# Nanobody substitutions against a surface-adhesin E family protein from Acidovorax

Target sequence: MWLTITGDPQSATTDTVEVDATSAMAFESMRMVKLRVNRARPRTGFDGNPYQSYYSTAIVDCTEQKAWHRTLSLFEMPLWRGKMRIADSTEGEGREVSFAEMASNPRDRLIKAACAIALRGS

Starting nanobody, numbered sequentially along the chain: EVQLVESGGGLVQAGDSLRLSCTASGRTISDAVMAWFRQAPGKEREFVSVIFLSNGPTDYADSVRGRFSISADSAKNTVYLQMNSLKPEDTAVYYCAVDYRGSILDVDDRNGYDHWGQGTQVTVSS

Folding the sequences together gives this model.
Amino acid sequence: MWLTITGDPQSATTDTVEVDATSAMAFESMRMVKLRVNRARPRTGFDGNPYQSYYSTAIVDCTEQKAWHRTLSLFEMPLWRGKMRIADSTEGEGREVSFAEMASNPRDRLIKAACAIALRGS
Amino acid sequence: EVQLVESGGGLVQAGDSLRLSCTASGRTISDAVMAWFRQAPGKEREFVSVIFLSNGPTDYADSVRGRFSISADSAKNTVYLQMNSLKPEDTAVYYCAVDYRGSILDVDDRNGYDHWGQGTQVTVSS
């Protein structure tokens, strides 16, 4: 189940960030969450190639209030459609979660949402 | 440890050209992602141009595409921004930035760059 942090997941032209809280894992001050992002327009990514939407498995550090992408599944089309390319960040911390040119502050809201997730059945 | 020093700014007239330089010290730029940002008075720092030094791709903000050109001289550990057909709206402090850690996702995300220069002022009079 996707929780909308900002935007509209049915709109190709709306910046949208959503978190899947039902798949979250928690360990001490850390959370591993799945998120998905749609961008209102195409972006130039870290590899010089375009993308407009992606899925991510992200690590959130609730003490430091930082988050980074461990894996990214990038799409050139909006709304998670079309061909996918995968970027793994298996070395170091990975790519920092930051939402350039998005209105409001979805980064802080994403971190707050992830850090509110409690362990189940420990 | 890593320092970036911009130079080449100044006062010019509309239509003029100017070349900015950014020299890095403490670490070679040969595998880095380097970018220029600018900040006009009362505005947030905005992306201008990027170069991927490991394999050479470049990109530009739409407002400067076709007028500005980014390049590098790895032997001098220096990145350049050639600015042609300058307009008064190009007036800003220009900052050089570098990502050595591979931590950016979007090239235009100012929050993803590790090190910044102090900036150089470009003023374009009409």
């Amino acid at each position: 189940m996707w929780l909308t942090i900002t935007g509209d997941p049915q709109s190709a032209t709306t910046d949208t960030v959503e978190v899947d809280a039902t798949s979250a894992m928690a360990f001490e001050s850390m959370r591993m969450v799945k998120l998905r992002v749609n961008r209102a327009r195409p972006r130039t990514g870290f590899d010089g190639n375009p993308y407009q939407s992606y899925y991510s498995t992200a690590i959130v550090d609730c003490t430091e209030q930082k988050a980074w992408h461990r894996t990214l599944s990038l799409f050139e089309m909006p709304l998670w459609r079309g061909k996918m390319r995968i970027a793994d960040s298996t070395e170091g911390e990975g790519r920092e979660v930051s939402f350039a040119e998005m209105a409001s502050n979805p980064r802080d809201r994403l971190i707050k949402a992830a850090c509110a997730i409690a362990l189940r059945g420990s | 440890e890593v320092q970036l020093v911009e130079s080449g700014g100044g006062l010019v007239q509309a239509g003029d050209s100017l070349r900015l330089s950014c020299t890095a010290s403490g670490r070679t730029i040969s595998d880095a992602v380097m970018a220029w940002f600018r900040q006009a008075p009362g505005k947030e720092r905005e992306f201008v141009s990027v170069i991927f030094l490991s394999n050479g791709p470049t990109d530009y903000a739409d407002s400067v595409r076709g007028r500005f050109s980014i390049s590098a001289d790895s032997a001098k550990n220096t990145v350049y921004l050639q600015m042609n057909s300058l307009k008064p709206e190009d007036t800003a402090v220009y900052y050089c930035a570098v990502d050595y850690r591979g931590s950016i996702l979007d090239v235009d995300d100012r929050n993803g760059y590790d090190h910044w220069g102090q900036g150089t002022q470009v003023t374009v009079s009409s």

Every structure and outcome here is a computed prediction, not a laboratory measurement.

## Trial 1: D106Q

Variant D106Q shows a predicted loss in affinity. In the binder's CDR3, D106 forms a salt bridge with target R39 and a hydrogen bond to target Y51. Glutamine lacks the negative charge, which may explain why the variant cannot be placed reliably. The starting design remains the parent sequence.

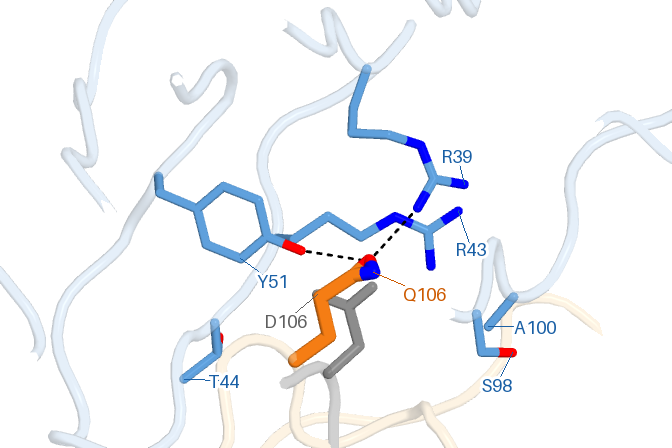
D106Q near target R39, R43 and Y51, with the old side chain gray, the new one orange and target residues blue. In every panel, a dashed line is a polar contact in that particular model; the text follows the consensus of the predictions, so the two can differ.

## Trial 2: G102L and I104A

The modelled grip of the G102L/I104A variant tightens greatly. Binder L102 keeps glycine's backbone hydrogen bond to target R95 and adds a nonpolar side chain against target F46. Binder I104 had contacted both residues, whereas A104 only grazes them. Elsewhere, binder P57 meets target G48, and binder R101 hydrogen-bonds to the backbone of target E93.

Leucine may cover F46 better from its position, although neither substitution is tested alone. Both enter the parent sequence.

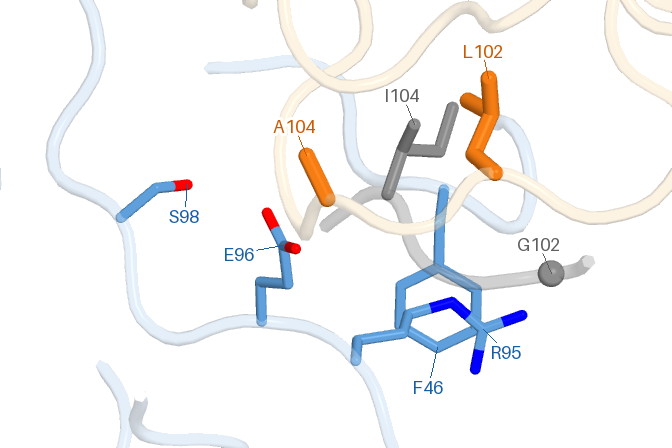
G102L and I104A beside target F46, R95, E96 and S98.

## Trial 3: L102I and L105T

The L102I/L105T variant loses much of its predicted affinity. Binder L105 normally lies against target Y51, Y54 and L72, and threonine is probably too short and polar for this patch. With L102 also changed and no dependable pose to inspect, the cause stays uncertain. Neither substitution is kept.

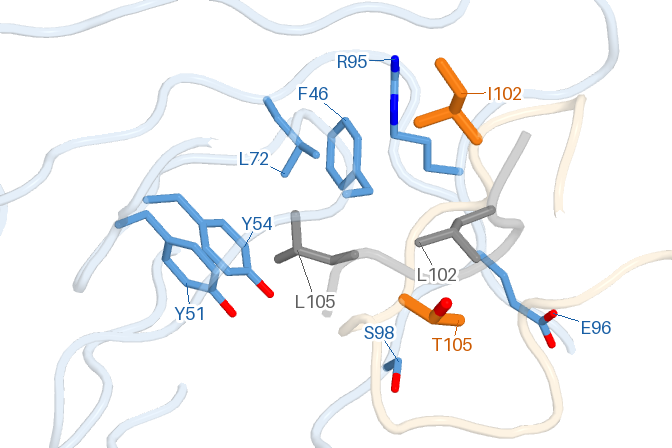
L102I and L105T with target F46, Y51, Y54, L72 and R95.

## Trial 4: L102I

L102I alone brings a computed loss in affinity. Isoleucine preserves the contacts with target F46 and R95, but binder P57 leaves target G48. Branching closer to the backbone may alter how the loop sits. This loss is smaller than the previous one, suggesting that L105T did harm of its own. Leucine stays.

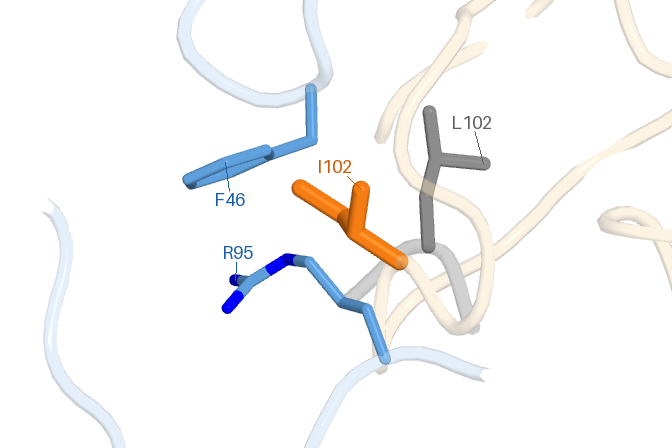
L102I next to target F46 and R95.

## Trial 5: D109V

The predicted grip of the D109V variant loosens sharply. Valine still touches target A100 but cannot make aspartate's hydrogen bond to target S98. Binder R101 also loses its bond to target E93, so D109 may help position the wider CDR3 loop. The parent sequence is unchanged.

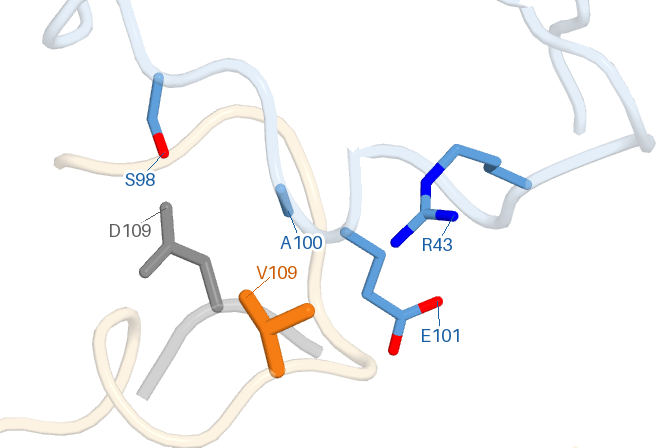
D109V near target S98, A100 and E101.

## Trial 6: F52L and L102V

The F52L/L102V variant loses affinity in the prediction. In CDR2, the ring of binder F52 spans target F46, D47 and G48, while leucine reaches only G48. Binder V102 still meets F46 but lacks the backbone bond to target R95. Either smaller side chain could be responsible, and both are dropped.

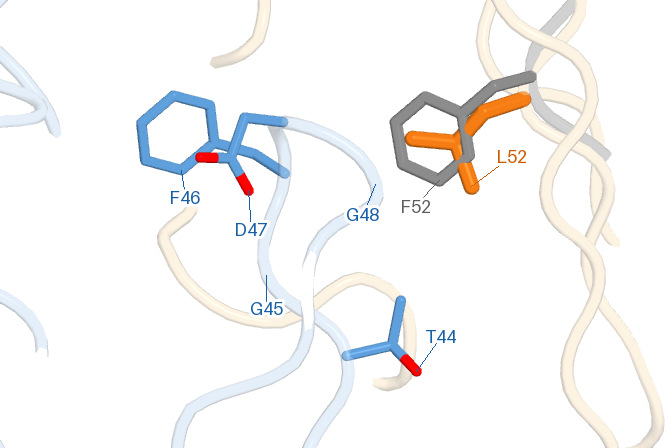
F52L beside target F46, D47 and G48.

## Trial 7: F52R

Variant F52R shows a large predicted loss in affinity. No convincing bound arrangement emerges. A flexible, charged side chain is probably a poor replacement for a flat ring against target F46 and G48, even with the acidic target D47 nearby. The parent sequence keeps F52.

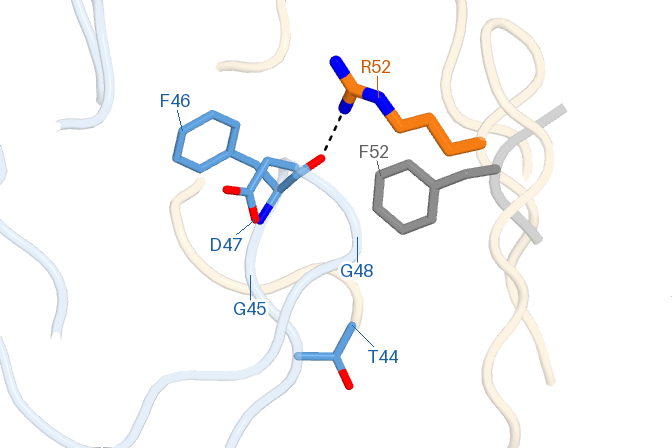
F52R with the target stretch from T44 to G48.

## Trial 8: F52R and R101G

The modelled grip of the F52R/R101G variant loosens greatly. Binder R52 hydrogen-bonds to the backbone of target F46 and touches D47, but no longer covers G48. Binder G101 makes no lasting contact, giving up arginine's bond to target E93. Because F52R alone is already costly, the effect of R101G is unclear. Neither carries forward.

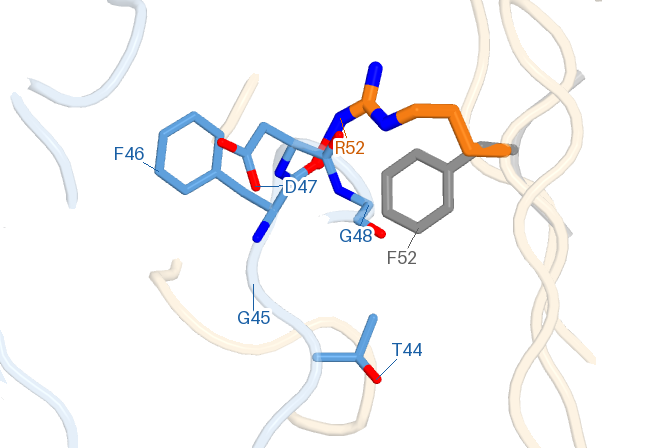
F52R alongside target F46, D47 and G48.

## Trial 9: L102R

The L102R variant loses a great deal of predicted affinity. Arginine abandons target F46 and only brushes target T90 and R95, while binder P57 and R101 lose their contacts with target G48 and E93. Lost nonpolar contact is a likely cause, perhaps compounded by repulsion from R95. L102 is retained.

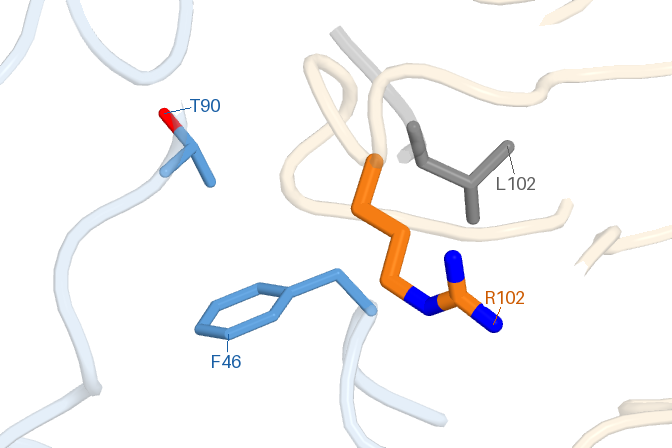
L102R with target F46 and T90.

## Trial 10: V107A

Variant V107A shows a computed gain in affinity. Like valine, binder A107 rests against target T44 and pairs with it backbone to backbone. Binder F52 now reaches T44 too, and binder N55 hydrogen-bonds to the backbone of target D47. The smaller side chain may let CDR2 settle closer. V107A joins the parent sequence.

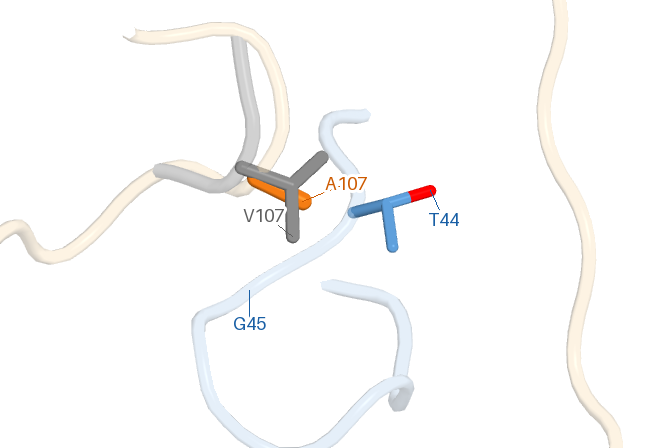
V107A beside target T44 and G45.

## Trial 11: S103D and A107E

The predicted grip of the S103D/A107E variant loosens markedly. Both binder positions normally pair with the target's backbone, S103 at E96 and A107 at T44. The variant has no trustworthy pose. Aspartate might repel E96, or glutamate might crowd T44, but this trial cannot separate the two. Both are discarded.

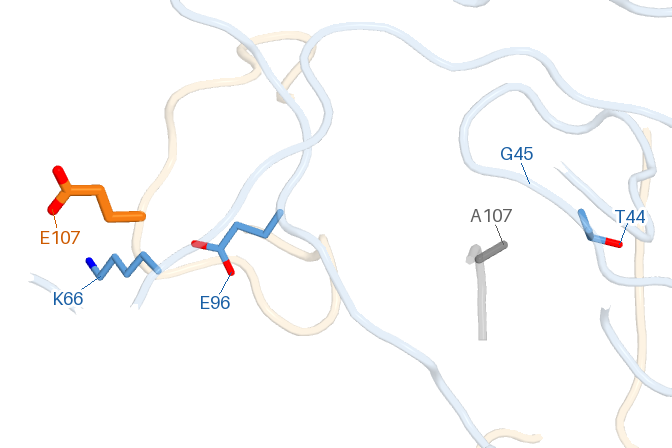
A107E near target T44, G45 and K66, with the variant laid onto the earlier design's pose.

## Trial 12: L105I and D108Y

The L105I/D108Y variant loses substantial affinity in the model. Binder I105 keeps its backbone bond with target F46 but trades contact with target Y51 for H69. Binder Y108 lies against target R43, T44 and E101, replacing aspartate's salt bridge with R43, and binder A107 no longer rests against T44. Either altered shape could disturb the loop's fit. The parent sequence stands.

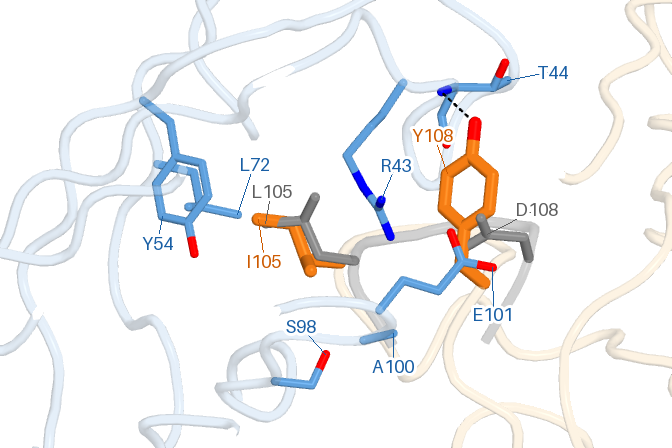
L105I and D108Y among target R43, T44, Y54, L72 and E101.

## Trial 13: D108R

Variant D108R shows a predicted gain in affinity. The charge reversal exchanges a salt bridge with target R43 for one with target E101, which the long side chain also lies against. Binder L105 additionally reaches target L74, and binder R101 settles against target R95. These gains apparently outweigh having a positive charge near R43, so the earlier salt bridge is replaceable. D108R enters the parent sequence.

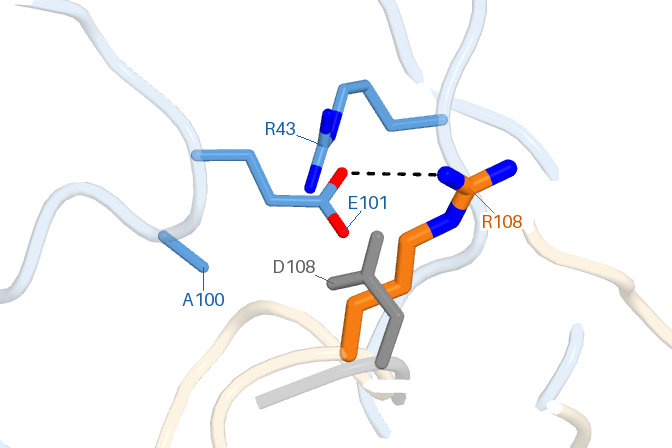
D108R with target R43, A100 and E101.

## Trial 14: F52G and R101Q

The computed grip of the F52G/R101Q variant loosens severely. Glycine removes the binder ring that covers target T44, F46, D47 and G48, while glutamine shortens and neutralizes the side chain beside target E93. Without a reliable pose or single substitutions to compare, their shares of the loss are unknown. Neither is adopted.

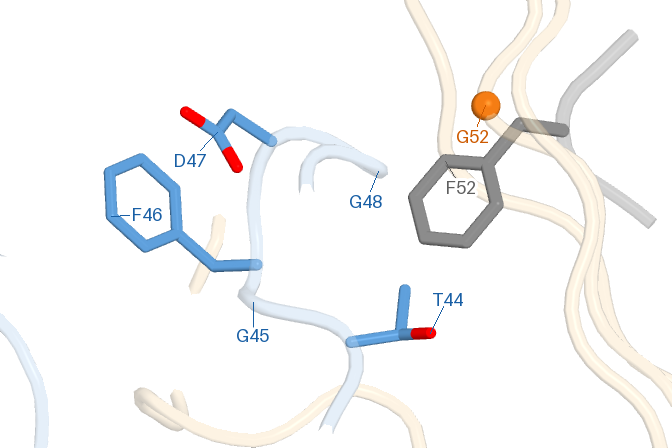
F52G with target T44, F46, D47 and G48.

## Trial 15: L102I and L105F

The L102I/L105F variant loses much of its predicted affinity. Binder I102 keeps its backbone bond to target R95 but slips off target F46. Binder F105 retains all of leucine's partners and adds target H69, so its contacts do not explain the loss. L102I was unfavorable in an earlier parent sequence, and the ring's own effect is unresolved. Both leucines stay.

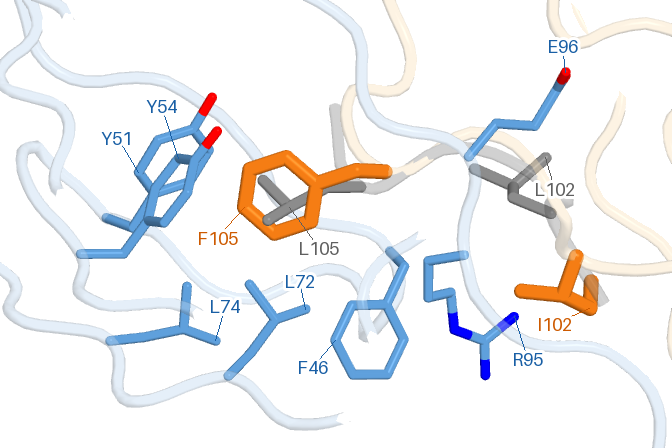
L102I and L105F among target F46, Y51, Y54, L72, L74 and R95.

## The final design

The best design comes from trial 13. It carries G102L, I104A, V107A and D108R, and its predicted affinity is far above that of the starting nanobody.

Final sequence: EVQLVESGGGLVQAGDSLRLSCTASGRTISDAVMAWFRQAPGKEREFVSVIFLSNGPTDYADSVRGRFSISADSAKNTVYLQMNSLKPEDTAVYYCAVDYRLSALDARDRNGYDHWGQGTQVTVSS

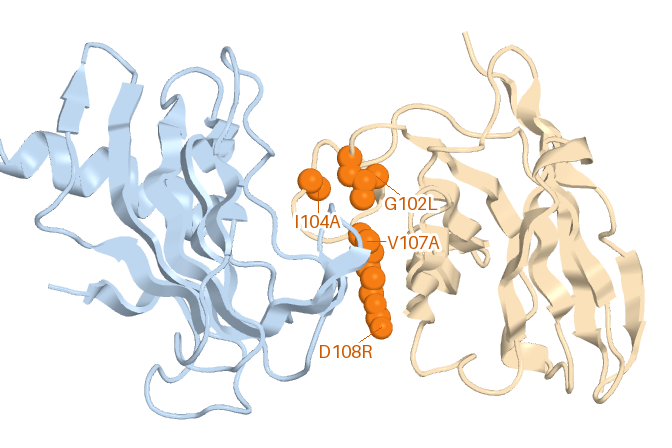
The whole final complex, with the target pale blue, the binder pale orange and side chains that differ from the start as orange spheres.

## What this target wants from a binder

The predictions favor nonpolar cover around target F46, supplied by an aromatic ring at binder position 52 and leucine at 102. Leucine at binder 105 suits the neighboring patch of target Y51, Y54, L72 and L74, although its replacements are tested only in pairs. Binder positions 103, 105 and 107 pair with the target's backbone. Alanine is preferred to valine at 107 and is compatible with the interface at 104.

Around this core, the models favor specific polar partners: binder D106 for target R39 and Y51, binder D109 for target S98, and binder R108 for target E101. They argue against arginine at binder 52 or 102, isoleucine at 102, and replacing the aspartates at 106 and 109 with uncharged residues.